# Side-chain replacements in a minibinder against a MarR family regulator

An arginine projecting beside a patch of leucine and alanine marks the site on this target, a DNA-binding MarR family transcriptional regulator from Pseudonocardiaceae. All structures and binding outcomes here are computed, not measured.

Target sequence: MEDVTRLAEHLDAPDDGHDLLGGLDLDRHALPYLLRRAHSRAEALFVDLMCVDDLTPRQITLLTVSAQHPDATMSELAEAAAIDLNTASALIRKLLDNDLLERRRSPTDGRAWLISVTEAGADVLRQVLPHNRELRDAILAPLPPEYRPLFVKCLRMMLDIEPPTR

Starting minibinder sequence: MTEEEFDREMAEIRAAMLRLIRESPPEQQPALREIAKRLLDDFEEEALAQSDELDVEDVRLLRGLYMNKFGRAVRALRR

In silico complex, binder last:
Amino acid sequence: MEDVTRLAEHLDAPDDGHDLLGGLDLDRHALPYLLRRAHSRAEALFVDLMCVDDLTPRQITLLTVSAQHPDATMSELAEAAAIDLNTASALIRKLLDNDLLERRRSPTDGRAWLISVTEAGADVLRQVLPHNRELRDAILAPLPPEYRPLFVKCLRMMLDIEPPTR
Amino acid sequence: MTEEEFDREMAEIRAAMLRLIRESPPEQQPALREIAKRLLDDFEEEALAQSDELDVEDVRLLRGLYMNKFGRAVRALRR
């Protein structure tokens, strides 16, 4: 109780400059706000840096996710790419029309379509690889080099993509 | 990317290819084993040629491309 009160007093200390209205600092808000701002920065960099064969960033994401999830349905790809199904369906159809994706009927459910990357789509994704490195480096550039792999690892752990080994 | 992370990715693609081979008709398994060996060698060579540049997600993308190629070979033999 007393320790919390003392901490609040130290955090509320006024300072010159931007803090004229009593110390409201939106950049120090809860972790979800920081994550939204980091995401917005990463998206801006993506738009600036990704320029492969007239594909939009969402189309590149869907192509990448399809390579990582062979023979997925359209809804599974939309979920994996974190894109709403209606938007993903339209983008996937364009990728199918351009022969970067292909589809076939499921052997276990003849009404379901399975989607996979074509050889042309694979060639595009190999062109994407250097842009992925450039984008990753740009996103991480404000961090000291020794923090960069740790930051990525922490994100993967928070998303339960790579559980901690120790 | 660490050597341990890369070894894990190699083990995962090898296990996934072996699973597809074991699910295939026995008469097709010797041919599929030869195709898998070639694809695994190619995957390893391509990933190692860029080992200082690729992170684990890049290697997993490349793994997906080789698994897709193997899946197509499996389907082609059944036609």
């Amino acid at each position: 109780m007393e320790d919390v009160t003392r901490l609040a007093e130290h955090l509320d200390a006024p300072d010159d400059g931007h803090d004229l209205l009593g110390g409201l600092d939106l950049d120090r808000h809860a972790l979800p706000y920081l994550l939204r701002r980091a995401h917005s920065r990463a998206e801006a960099l993506f738009v600036d840096l990704m320029c492969v064969d007239d594909l939009t960033p969402r189309q590149i994401t869907l192509l990448t996710v399809s390579a990582q999830h062979p023979d997925a349905t359209m809804s599974e790809l939309a979920e994996a790419a974190a894109i709403d199904l209606n938007t993903a369906s339209a983008l996937i159809r364009k990728l199918l029309d351009n022969d970067l994706l292909e589809r076939r009927r499921s052997p276990t459910d003849g009404r379901a379509w399975l989607i996979s990357v074509t050889e042309a789509g694979a060639d595009v994704l190999r062109q994407v690889l250097p842009h992925n490195r450039e984008l990753r480096d740009a996103i991480l550039a404000p961090l000291p080099p020794e923090y960069r792999p740790l930051f990525v690892k922490c994100l993967r752990m928070m998303l339960d993509i790579e559980p901690p080994t120790r | 990317m660490t050597e341990e992370e890369f070894d894990r990715e190699m083990a995962e693609i090898r296990a996934a290819m072996l699973r597809l081979i074991r699910e295939s008709p026995p008469e097709q398994q010797p041919a599929l084993r030869e195709i898998a060996k070639r694809l695994l060698d190619d995957f390893e060579e391509e990933a190692l040629a860029q080992s200082d540049e690729l992170d684990v997600e890049d290697v997993r993308l490349l793994r997906g491309l080789y698994m897709n190629k193997f899946g197509r070979a499996v389907r082609a033999l059944r036609r």

That arginine, target R126, forms a salt bridge with E46 on binder helix 2. Binder helix 3 and the preceding loop supply the remaining contacts. Each candidate is built from and compared with the incumbent, the best design so far. Replacements always refer to the binder.

## 1. Candidate E53K/E57K/L65I/R72L

Loop residue E53 pairs with target R133. On helix 3, E57 and R72 form salt bridges with target R156 and E102, while L65 rests against target A122, L125 and R126.

The combination is predicted to be harmful. I65 preserves the packing, but the salt bridges at the other replaced positions disappear, which probably explains the decline.

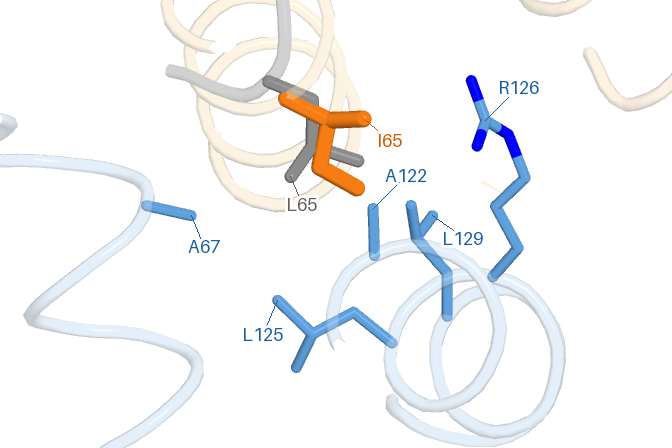
L65I is shown with the old side chain gray, the new one orange, and target residues including A122, L125 and R126 blue. These views use one predicted model apiece and draw its polar contacts as dashes; the text goes by what most predictions agree on, which may be fewer bonds.

## 2. Candidate E5D/R8E/D58F/R75W

E5 and R8 on helix 1 have little target contact. On helix 3, D58 touches target L129 and pairs with target R136, and R75 pairs with target D71.

These replacements are predicted to be strongly harmful. F58 meets target L129 and W75 meets target R104 and P107, but the binder shifts and its loop releases target R136. Aromatic packing apparently cannot compensate for the lost charge pairs.

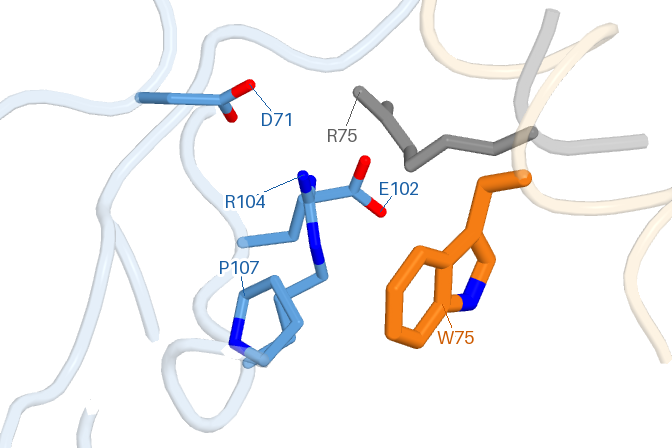
R75W appears with target D71, E102, R104 and P107.

## 3. Candidate D58Y/R72M

The original D58 and R72 form salt bridges with target R136 and E102, respectively.

The prediction is strongly harmful. Y58 lies against target L129 and M72 against target E119, with neither bridge surviving. Lost charge complementarity is the likely cause, though neither replacement is isolated.

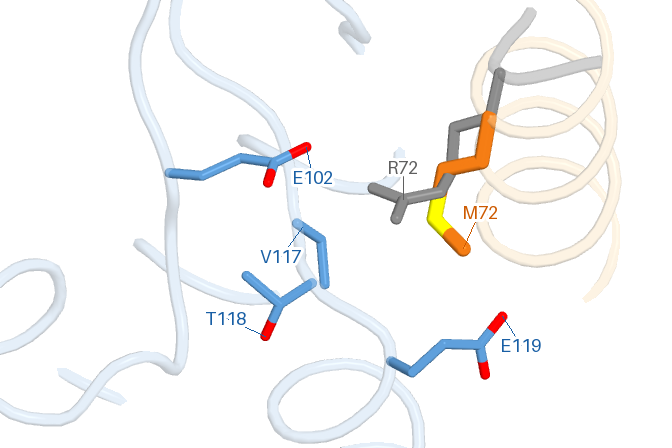
R72M is drawn with target E102, V117 and E119.

## 4. Candidate L54I/D55E/R60A/L61V

In the loop, L54 has no lasting contact and D55 pairs with target R136. On helix 3, R60 sits near the similarly charged target R156, and L61 touches target T64.

This set is predicted to be helpful and becomes the incumbent. V61 nestles against target Q68, L125 and L129, binder L62 gains contact with that same L129, and E55 stays against target R136. Relief of repulsion by A60 and better nonpolar packing may both contribute.

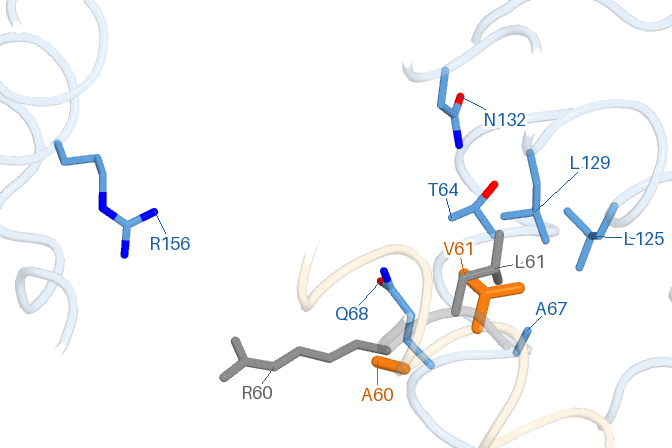
L61V and R60A appear with target T64, Q68, L125, L129 and R156.

## 5. Candidate E46R

E46 on helix 2 lies against target R126 and forms a salt bridge with it.

Reversing its charge is predicted to be strongly harmful. R46 puts a positive group beside the target arginine. This lone replacement suggests that exchanging attraction for repulsion here outweighs the contacts gained elsewhere.

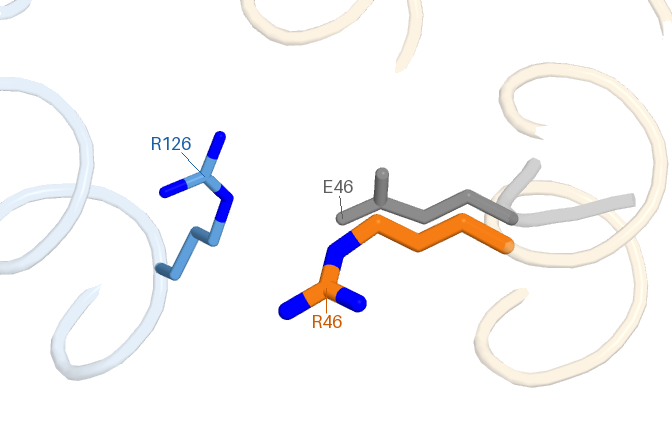
E46R is shown beside target R126.

## 6. Candidate E46N/N68D

E46 pairs with target R126, while N68 on helix 3 hydrogen bonds to the backbone of target V117.

Together the replacements are predicted to be strongly harmful. No reliable binding arrangement emerges, so new contacts cannot be assigned. Losing the charge at position 46 is a plausible cause, although D68 may contribute.

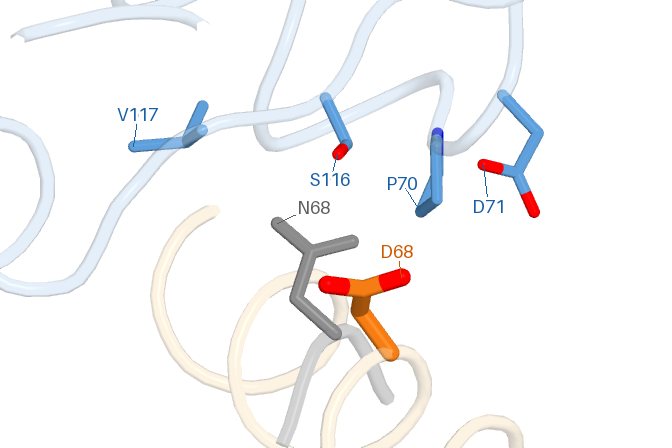
N68D is drawn with target P70, D71, S116 and V117.

## 7. Candidate E57R/R72Q

E57 makes a backbone hydrogen bond to target Q68. R72 pairs with target E102 and E119 and bonds to the backbone of target V117.

This candidate is predicted to be harmful. R57 approaches the positive target R156, and Q72 only grazes target E102. Both changes appear to weaken the electrostatic match.

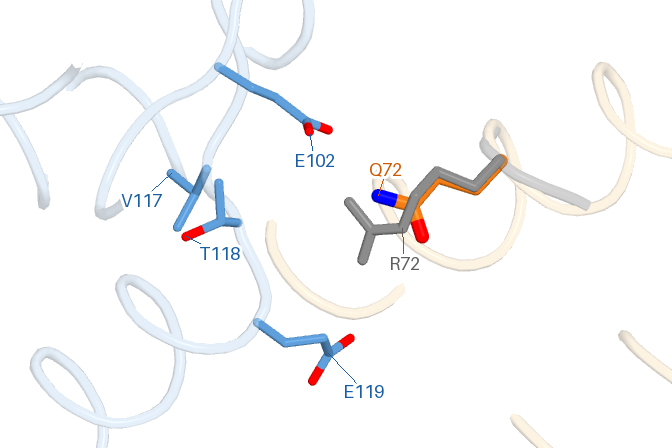
R72Q appears with target E102, V117 and E119.

## 8. Candidate E53D/M67E

In the incumbent, loop residue E53 sits near the negative target D137, and M67 on helix 3 brushes target P70.

The pair is predicted to be helpful and is carried forward. D53 forms a salt bridge with target R133, and E67 settles against target P70. The shorter loop side chain may position its charge better, but either replacement could account for the gain.

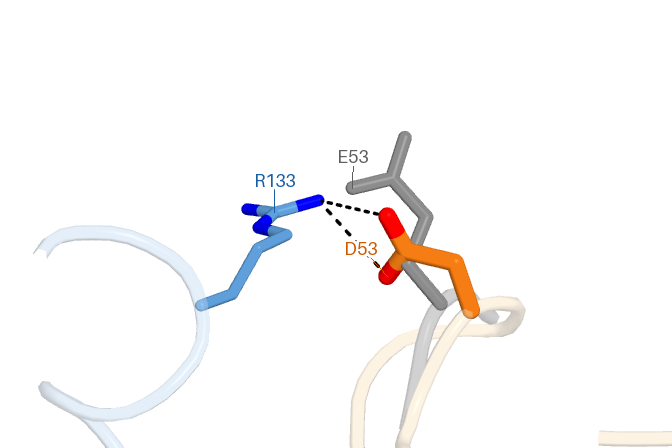
E53D is shown beside target R133.

## 9. Candidate E55Y/N68V

E55 forms a salt bridge with target R136, and N68 bonds to the backbone of target V117.

The changes are predicted to be harmless, with no clear gain, so the incumbent stays. Y55 lies along target R133 and R136, and V68 contacts target P70 and S116. New packing may offset the lost polar interactions.

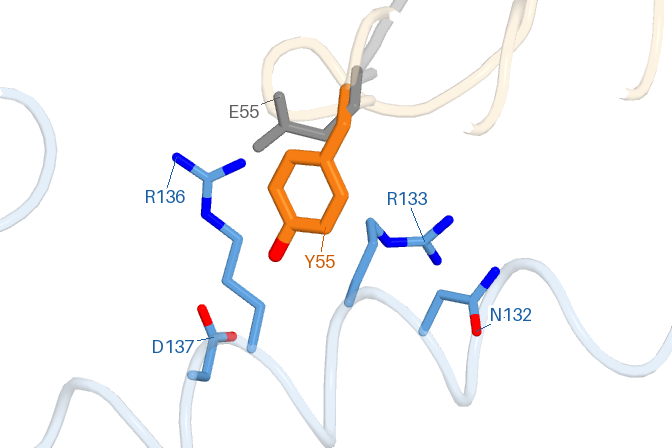
E55Y is drawn with target N132, R133, R136 and D137.

## 10. Candidate E46Y/E55D

E46 and E55 each rest against an oppositely charged partner, target R126 and R136, respectively.

A strongly harmful effect is predicted. D55 retains its salt bridge, whereas Y46 scarcely reaches target R126, which now lies near the positive binder K69. Loss of the acid at position 46 is the likelier cause, consistent with candidates 5 and 6.

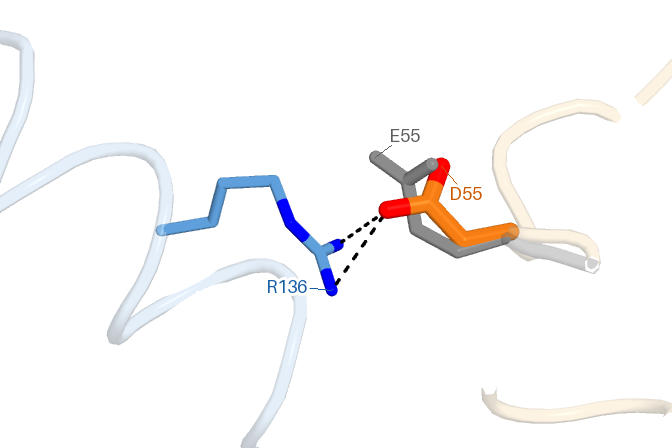
E55D appears beside target R136.

## 11. Candidate E23N

E23 on helix 1 makes no persistent contact with the target.

Its replacement is predicted to be harmless but is not adopted. N23 also stays clear of the interface, presumably explaining why removing this charge matters little.

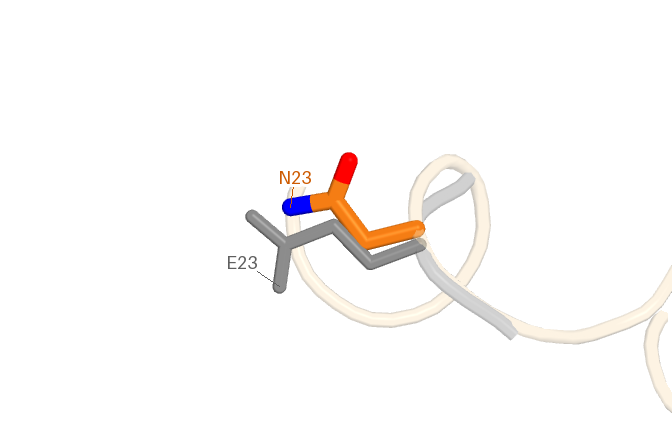
E23N is shown with no target residue near enough to draw.

## 12. Candidate E4F/E55Q/E57N/L65A

E4 on helix 1 lies off the interface. E55 and E57 pair with target R136 and R156, and L65 fits against target A67, V117 and A122.

The set is predicted to be strongly harmful, and the binder cannot be placed with confidence. Neutralizing the acids while shrinking a hydrophobic side chain could remove both attraction and buried surface, but no contacts are available to confirm this.

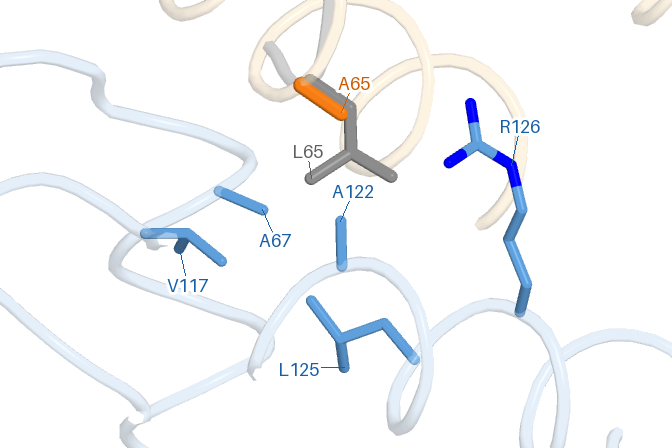
L65A, overlaid on the incumbent's pose, appears with target A67, V117 and A122.

## 13. Candidate N68T

The amide of N68 hydrogen bonds to the backbone of target V117.

Threonine is predicted to be helpful, and this candidate becomes the incumbent. T68 gives up that bond and only skims target P70, S116 and V117. The contacts do not explain the improvement, although the bond appears dispensable.

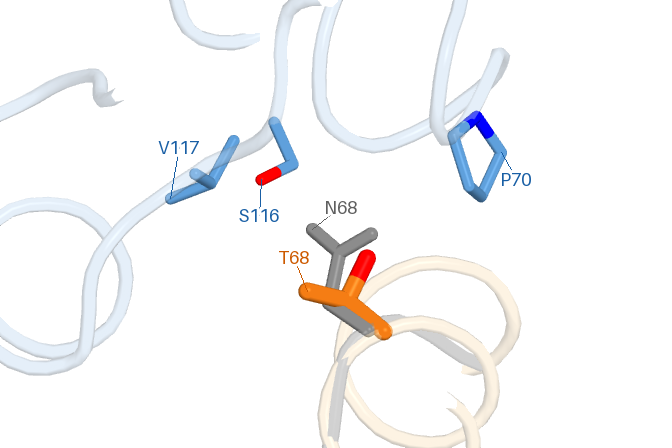
N68T is drawn with target P70, S116 and V117.

## 14. Candidate D52T/R63Q

Loop residue D52 has no stable target partner, and R63 on helix 3 lightly touches target Q68.

Replacing them is predicted to be harmful. Neither T52 nor Q63 maintains a target contact, and so small an interface change leaves the decline unexplained.

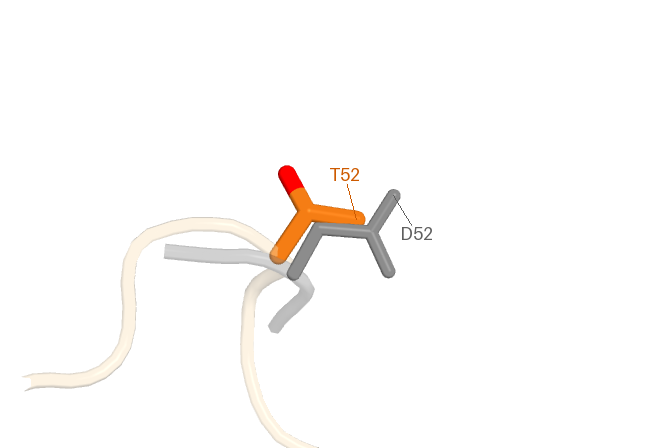
D52T is shown without any target residue in drawing range.

## 15. Candidate E57Q/A60V/L62M/Y66E

On helix 3, E57 pairs with target R156 and L62 rests on target L129. A60 grazes target A67 and Q68, and Y66 brushes target R126.

This combination is predicted to be harmful. V60 packs against target Q68, but Q57 loses the salt bridge and M62 hardly meets target L129. The unchanged binder E46 also separates from target R126. These losses probably outweigh the added packing.

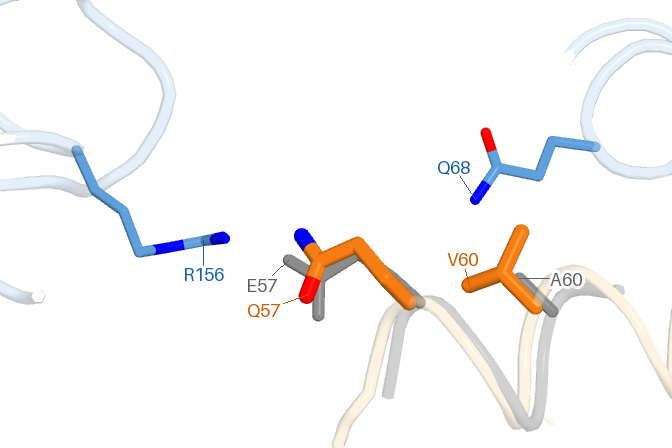
E57Q and A60V appear with target Q68 and R156.

## The final design and the target's preferences

Candidate 13 is the best design overall. It carries E53D/L54I/D55E/R60A/L61V/M67E/N68T, is predicted to be far better than the start, and has a confidently modelled interface.

Final sequence: MTEEEFDREMAEIRAAMLRLIRESPPEQQPALREIAKRLLDDFEEEALAQSDDIEVEDVAVLRGLYETKFGRAVRALRR

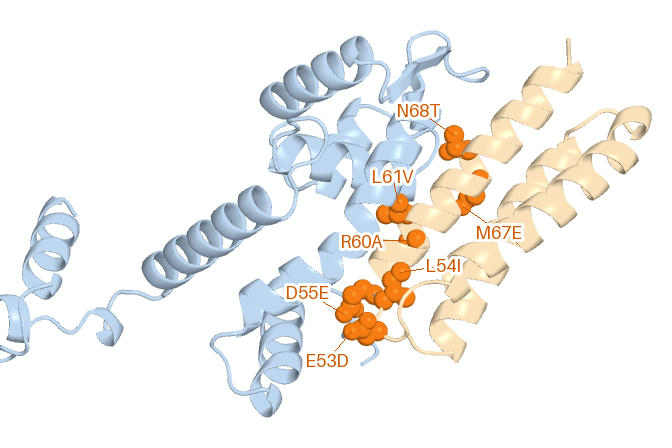
The final complex shows the target in pale blue and the binder in pale orange, with side chains that differ from the start as orange spheres.

The predictions favor a nonpolar face on helix 3 surrounded by complementary charges. The clearest preference is an acid at binder position 46, facing target R126. Binder D53, E55 and E57 meet target R133, R136 and R156, while binder R72 engages target E102 and E119. Binder D58 ends up hydrogen bonded to target N132. Support for these other charges comes from combined replacements, and position 55 tolerates tyrosine alongside N68V.

In the center, aliphatic V61, L62 and L65 cover the target patch of A67, V117, A122, L125 and L129. Threonine is favored over asparagine at binder position 68, and a small neutral residue appears to suit position 60. The predictions argue against positive side chains facing target arginines, aromatics at position 58, loss of charge at positions 46, 57 or 72 and, less certainly, shrinking L65.